The starting design is a nanobody that sits against a patch of helix, strand and loop on large ribosomal subunit protein uL23. All structures and binding outcomes here are computed predictions, not measurements.

Target sequence: MNPRNVVIRPVVSEKSYALLAAGKYTFRVHDRAHKTQIRQAVEEIFGVRVLAVRTMNVKPKPKRRGHTSGHRRKWKKAVVQLHPDDSIELFEGQEA

Starting nanobody: EVQLVESGGGLVQAGGSLRLSCVASGITDGLKLMAWYRQPPGNERDWVATIQIRKTNYADSVKGRFTVSRDNAKNTLYLQMNSLEPEDTATYYCWDWIRGIWGQGTLVTVSS

This is the structural model for those sequences.
């Protein structure tokens, strides 16, 4: 998989928006993406310095018996910490 | 509804130049964070360049040969491609990071 294809799009939520104050940017990433791939992709595509990457799997909110249709893929998100002097203009035009 | 439409692709000889355009329609707040991607035949899309308000970044394979620019008055993104090589053959797409939309693509074929 091409490493630059691991970043799919920004995640916009109340949590991700609050993280912007700490210089943290949230993206939906390919489910097989590793932290190193994500860091390299974000640094190259946006011309920024990435200090840390955290990844987490996100599942749809299940019913108590939600395991019965398990062919749906989980999606993965990454929280990317930028150097304090860097920013990505993805979020400047979005609602608070 | 927002749409991106690329144009300007065609057949060109190696060493030649082309200028691609991406016209955005239905936009009310201008072009902000945009990118060019390309998909060579039989391969996945690959990043070419990103343009922000104050900076532009290029893939190493195109640096010095390709230039991205934007005309805010016309909501149009441009890709000037110089010194074209056969490996630049691909369908070129514009991408809006903020709105999450792709254009339909324009084919560039570079022959020797």
């Amino acid at each position: 998989m091409n490493p630059r294809n691991v970043v799919i799009r920004p995640v916009v939520s109340e949590k991700s928006y609050a993280l912007l104050a700490a210089g943290k940017y949230t993206f939906r990433v390919h489910d097989r993406a590793h932290k190193t791939q994500i860091r390299q992709a974000v640094e190259e595509i946006f011309g920024v310095r990435v200090l840390a990457v955290r990844t987490m799997n996100v599942k749809p909110k299940p019913k108590r018996r939600g395991h019965t249709s398990g062919h749906r893929r989980k999606w993965k998100k990454a929280v990317v910490q930028l150097h304090p002097d860097d920013s990505i203009e993805l979020f400047e035009g979005q609602e608070a | 509804e927002v749409q991106l439409v690329e144009s300007g692709g065609g057949l060109v000889q190696a060493g030649g130049s082309l200028r691609l355009s991406c016209v955005a329609s239905g936009i009310t707040d201008g072009l902000k964070l945009m990118a060019w991607y390309r998909q060579p035949p039989g391969n996945e899309r690959d990043w070419v360049a990103t343009i922000q308000i104050r900076k532009t970044n290029y893939a190493d394979s195109v640096k010095g040969r390709f230039t991205v620019s934007r005309d805010n008055a016309k909501n149009t993104l441009y890709l000037q491609m110089n010194s074209l090589e056969p490996e630049d053959t691909a369908t070129y797409y514009c991408w809006d990071w903020i709105r999450g939309i792709w254009g339909q693509g324009t084919l560039v074929t570079v022959s020797s």

Residues are numbered sequentially along each chain, not by an antibody scheme. The binder's W97, in CDR3, lies against target V7, P10, I45 and F46, while I98 rests on target L90. In CDR1, L33 meets target F46 and L90. In CDR2, T50, Q52 and K55 hydrogen-bond to the backbone of target I45, F46 and G47, respectively, and I53 leans on target E89. Framework residues R45, D46 and W47 engage the target around N2, R4, N5, E44 and I45.

Each mutant carries replacements in the binder and is built on the running best, initially this design.

## Mutant 1: I98→N

The I98→N variant is predicted to bind about as tightly as the running best. Asparagine stays against target L90 and adds a hydrogen bond to its backbone, perhaps offsetting the loss of a hydrophobic side chain. I98 stays.

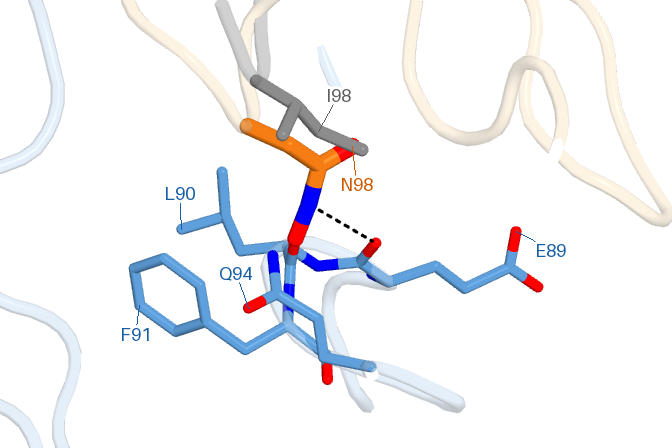
I98→N near target L90 and F91, with the old side chain gray, the new one orange and target residues blue. The close-ups each come from a single predicted structure, whose polar contacts are dashed; the text counts only contacts that most of the models share.

## Mutant 2: G100→Q

In this model, G100→Q appears to improve binding. Glycine only brushes target R9, whereas glutamine lies along R9 and P10 and hydrogen-bonds to the P10 backbone. Its length and amide tip seem suited to this strand. Binder I98 also gains target F91, though I53 eases off E89. This becomes the running best.

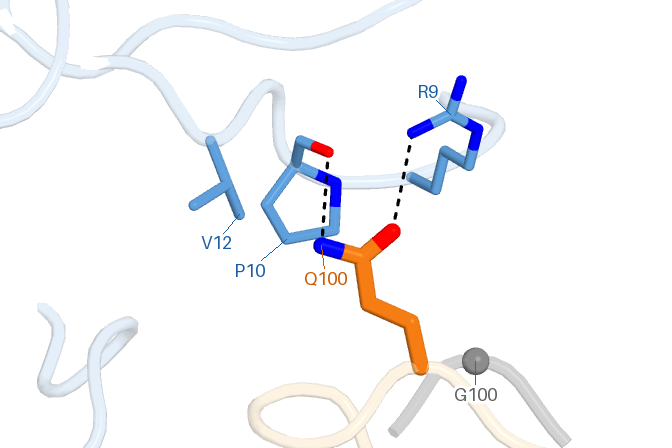
G100→Q beside target R9, P10 and V12.

## Mutant 3: I98→N with Q100 present

Predicted binding moves downward when I98→N is repeated. Isoleucine now covers target L90, F91 and E92, while asparagine keeps only L90, without its earlier hydrogen bond. Binder W95 also loses target R9. The same replacement probably costs more because isoleucine now does more, so I98 stays.

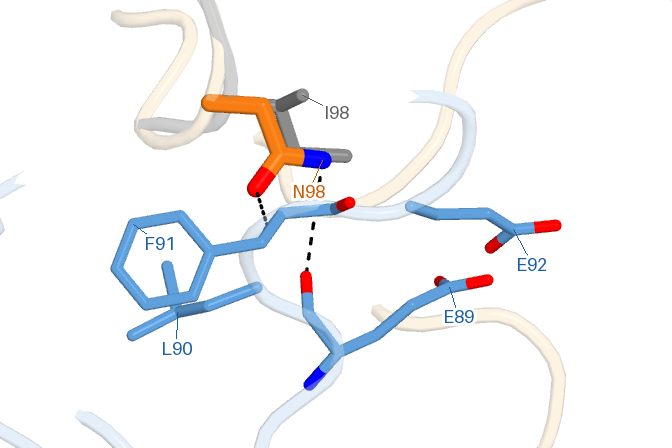
I98→N near target L90, F91 and E92.

## Mutant 4: T50→V, N57→L, W95→Q

The computed verdict on T50→V, N57→L and W95→Q is a large loss. No reliable binding pose emerges. Valine lacks the hydroxyl for T50's hydrogen bond to target I45, and glutamine lacks the ring W95 lays on target R9, but blame cannot be assigned. None is kept.

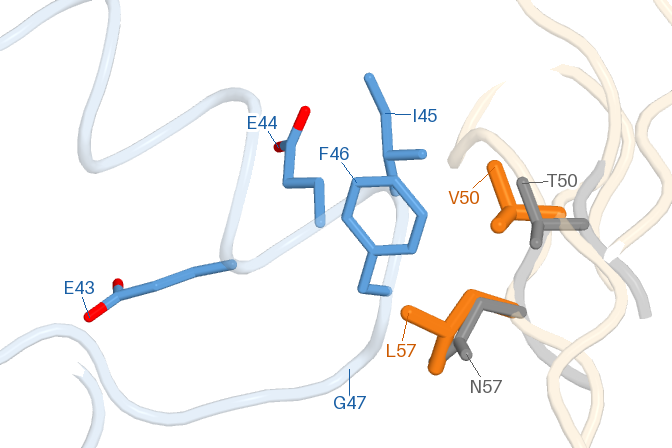
T50→V and N57→L, overlaid on the earlier pose, near target E44 to G47.

## Mutant 5: I53→Q

The I53→Q mutant looks like a wash in the prediction. Isoleucine only grazes target E89 and glutamine finds no lasting contact, so little changes. I53 stays.

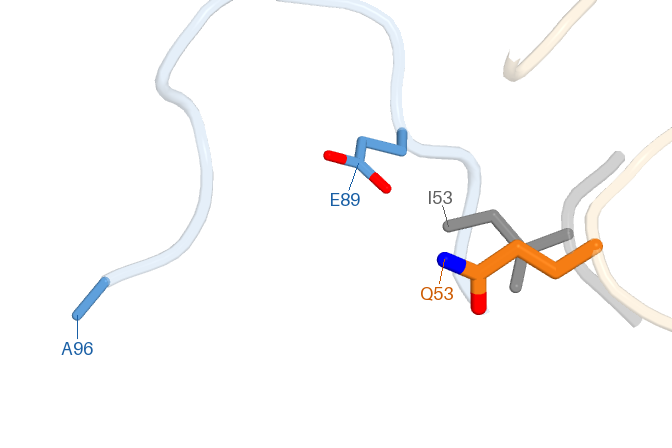
I53→Q near target E89 and A96.

## Mutant 6: I98→M

The I98→M variant is expected to bind far less tightly than the running best. Methionine keeps target L90 and F91 but loses E92, and binder W95 slips off target R9. Isoleucine's branched shape may matter, though these modest changes hardly explain so large a drop. I98 stays.

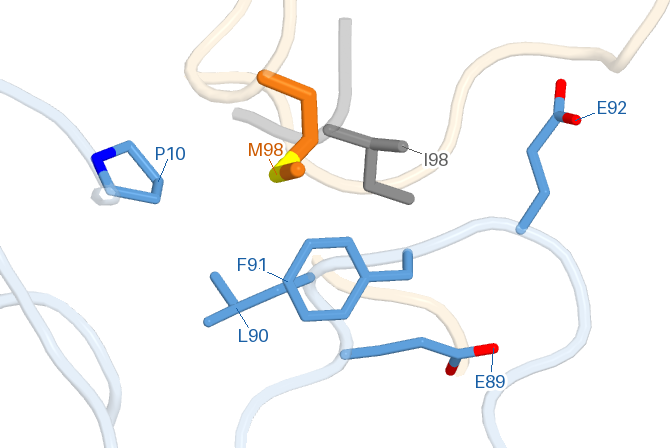
I98→M near target L90, F91 and E92.

## Mutant 7: W97→V

In this model, W97→V leaves the binder much worse at binding. Valine reaches only target P10, giving up V7, I45 and F46. Binder Q100 also loses P10, and I98 loses F91, suggesting that the large ring supports its neighbours as well as covering the hydrophobic patch. W97 stays.

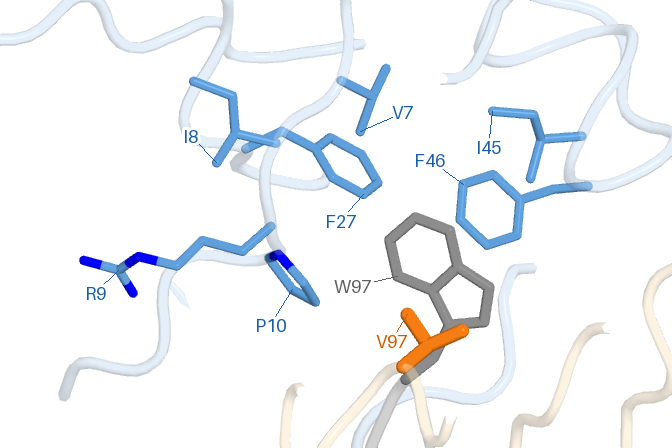
W97→V among target V7, P10, I45 and F46.

## Mutant 8: D29→N, T50→N, I53→F

With D29→N, T50→N and I53→F, predicted binding falls steeply. The binder has no dependable pose. Removing D29's negative charge near target E92 might help, but T50's side chain at target I45 changes too, and a bulky ring arrives near E89. Their effects cannot be separated, and all are dropped.

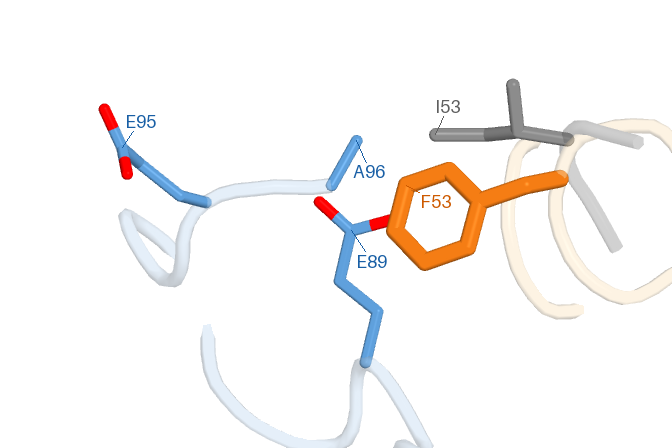
I53→F, overlaid on the earlier pose, near target E89, E95 and A96.

## Mutant 9: N57→L

The computed verdict on N57→L alone is neutral. Leucine turns a glancing contact into packing against target F46 and G47, but binder T50 stops packing against I45, a possibly even trade. This replacement alone therefore does not explain mutant 4. N57 stays.

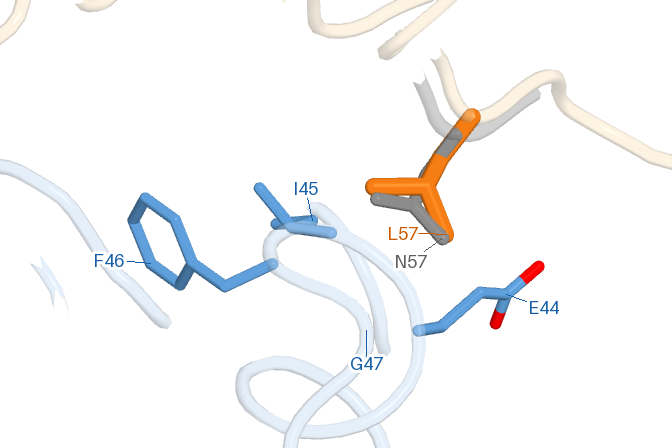
N57→L beside target F46 and G47.

## Mutant 10: T28→N, Q52→G, I53→Q

The mutant with T28→N, Q52→G and I53→Q looks like an improvement in the model. Q53 settles against target E89 and hydrogen-bonds to it through its own backbone. Position 52 gives up its bond to target F46, I98 loses F91, and position 28 remains out of steady contact.

Since I53→Q alone was neutral, glycine may let the loop approach E89, but that is untested. All three enter the running best.

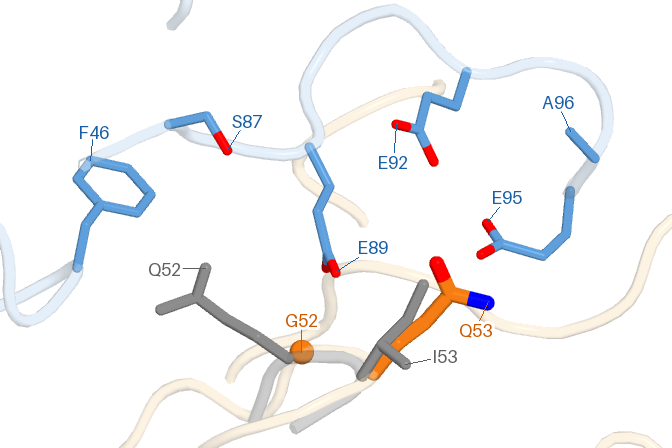
Q52→G and I53→Q near target F46, S87 and E89.

## Mutant 11: L33→Q, G52→R, I98→G

The variant with L33→Q, G52→R and I98→G is predicted to bind far less tightly. Arginine packs against target F46 and hydrogen-bonds to the F46 and S87 backbones. However, position 33 leaves F46 for E89, and G98 hardly reaches L90. Lost hydrophobic cover may outweigh the new bonds. None is kept.

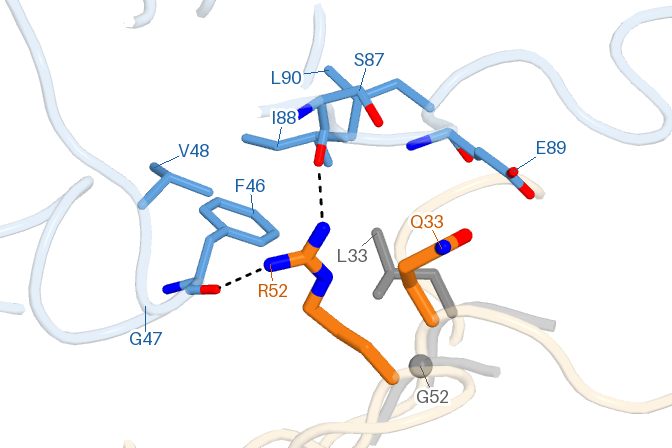
L33→Q and G52→R near target F46, S87 and E89.

## Mutant 12: Q53→I, W97→F, Q100→G

In this model, Q53→I, W97→F and Q100→G together make binding much worse. Isoleucine preserves both interactions with target E89, so they do not require glutamine. Phenylalanine misses target V7, and glycine surrenders the hold on R9 and P10. These CDR3 losses are the likelier cause, despite binder R54 gaining E89. All are dropped.

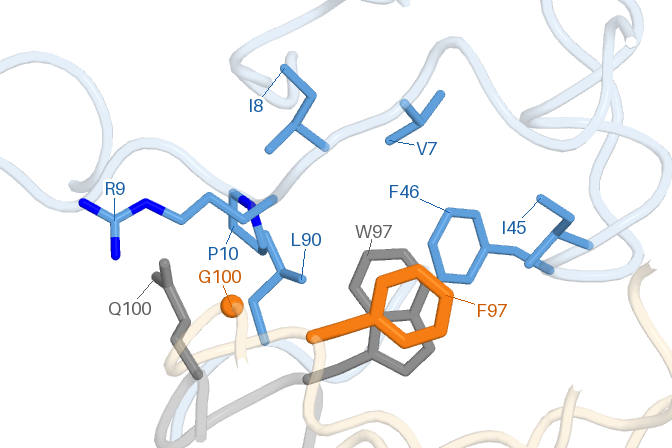
W97→F and Q100→G near target V7, R9, P10 and F46.

## Mutant 13: K32→Y

For K32→Y, the predicted direction is downward. Lysine skims target E92, while tyrosine makes no stable contact. Losing a positive charge near glutamate may hurt, but binder D46 also trades target N5 for N2 and R4, so the cause is unclear. K32 stays.

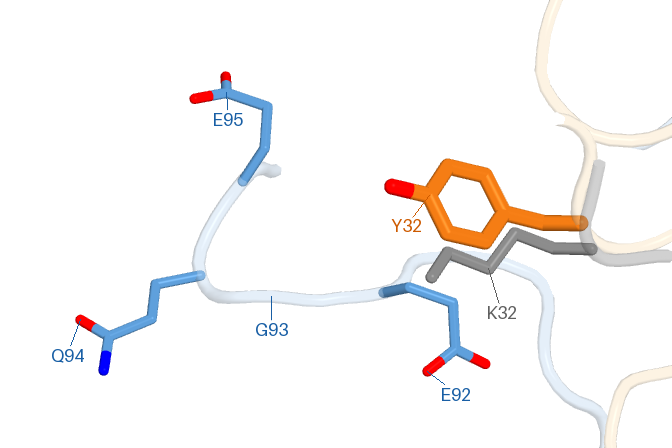
K32→Y near target E92 and E95.

## Mutant 14: W97→Y

The computed verdict on W97→Y is a large loss. Tyrosine retains target P10 and F46 but misses V7 and I45, and new contacts from binder L33 and I98 do not make up for it. A single ring seems too small to span this patch. W97 stays.

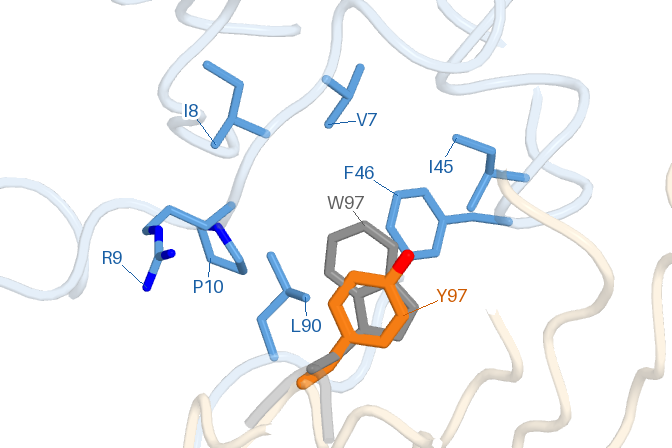
W97→Y among target V7, P10, I45 and F46.

## Mutant 15: D29→E

The D29→E mutant looks much the same in predicted binding. Both side chains are acidic and neither holds the target steadily. Binder I98 picks up target E92 without evident benefit. D29 stays.

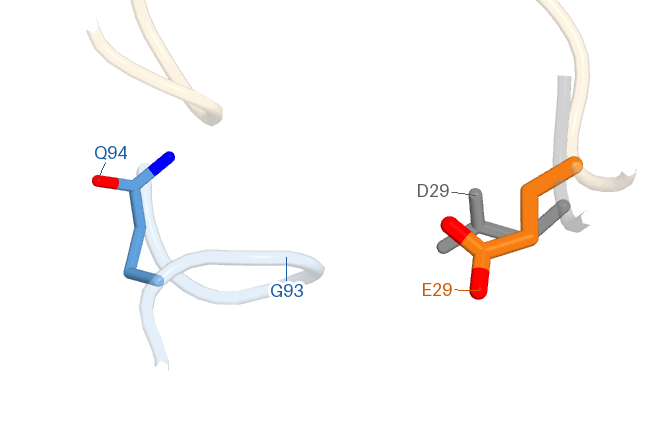
D29→E near target G93 and Q94.

## Mutant 16: Q53→N, A59→G, W97→R

The variant with Q53→N, A59→G and W97→R is expected to bind far less tightly. No convincing pose forms. Charged arginine on the hydrophobic patch is the natural suspect, given the other replacements of W97, but it is not tested alone. None is kept.

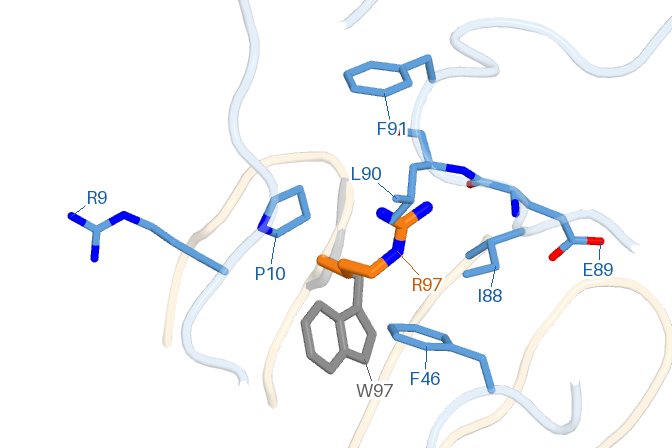
W97→R, overlaid on the earlier pose, near target P10, F46 and L90.

## Mutant 17: A59→P

In this model, A59→P leaves binding no better or worse. Alanine's faint contact with target R4 and E44 disappears, as does the closeness of binder D60 to the like-charged E44. Neither seems to matter much, and A59 stays.

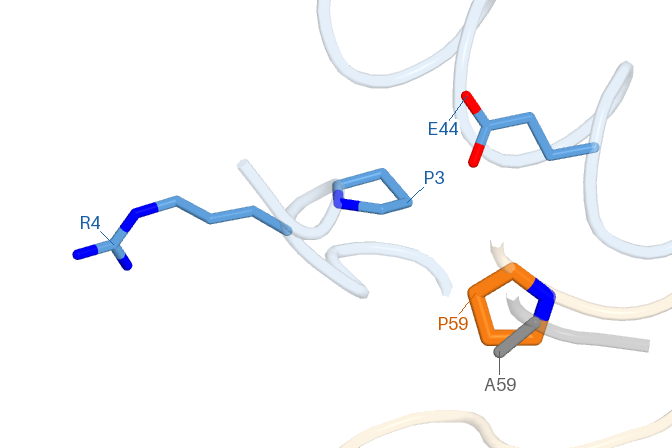
A59→P near target P3, R4 and E44.

## What the target wants

The overall best is mutant 10, carrying T28→N, Q52→G, I53→Q and G100→Q. It has a confidently modelled interface and is predicted to bind far better than the start.

Final nanobody: EVQLVESGGGLVQAGGSLRLSCVASGINDGLKLMAWYRQPPGNERDWVATIGQRKTNYADSVKGRFTVSRDNAKNTLYLQMNSLEPEDTATYYCWDWIRQIWGQGTLVTVSS

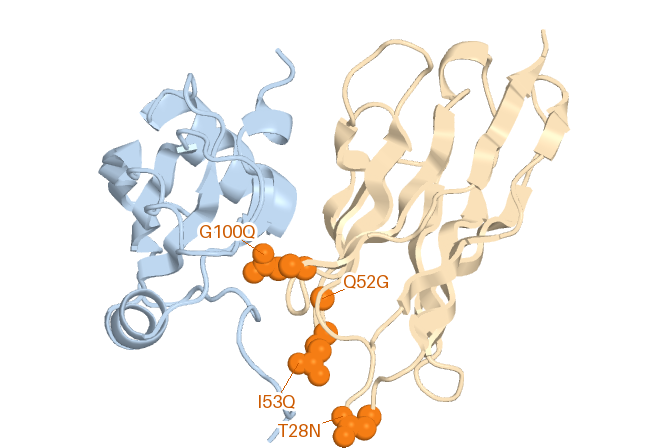
The final complex, with the target pale blue, the binder pale orange and side chains that differ from the start as orange spheres.

The predictions favor tryptophan at binder position 97, spanning target V7, P10, I45 and F46. They favor glutamine at 100, lying along target R9 and P10 and bonding to the backbone, and, beside it, branched, hydrophobic isoleucine at 98 on target L90. In CDR2 they favor a backbone that reaches target E89, seen with G52 and Q53, although neither is shown to help alone.

Binder L33, W47, T50, K55 and W95 complete the contact surface and are sensible to keep, though none is tested singly. The single replacements tried at 29, 57 and 59 make little difference. The predictions argue against shrinking W97, even to tyrosine, against methionine or asparagine at 98 once Q100 is present, and against tyrosine in place of K32.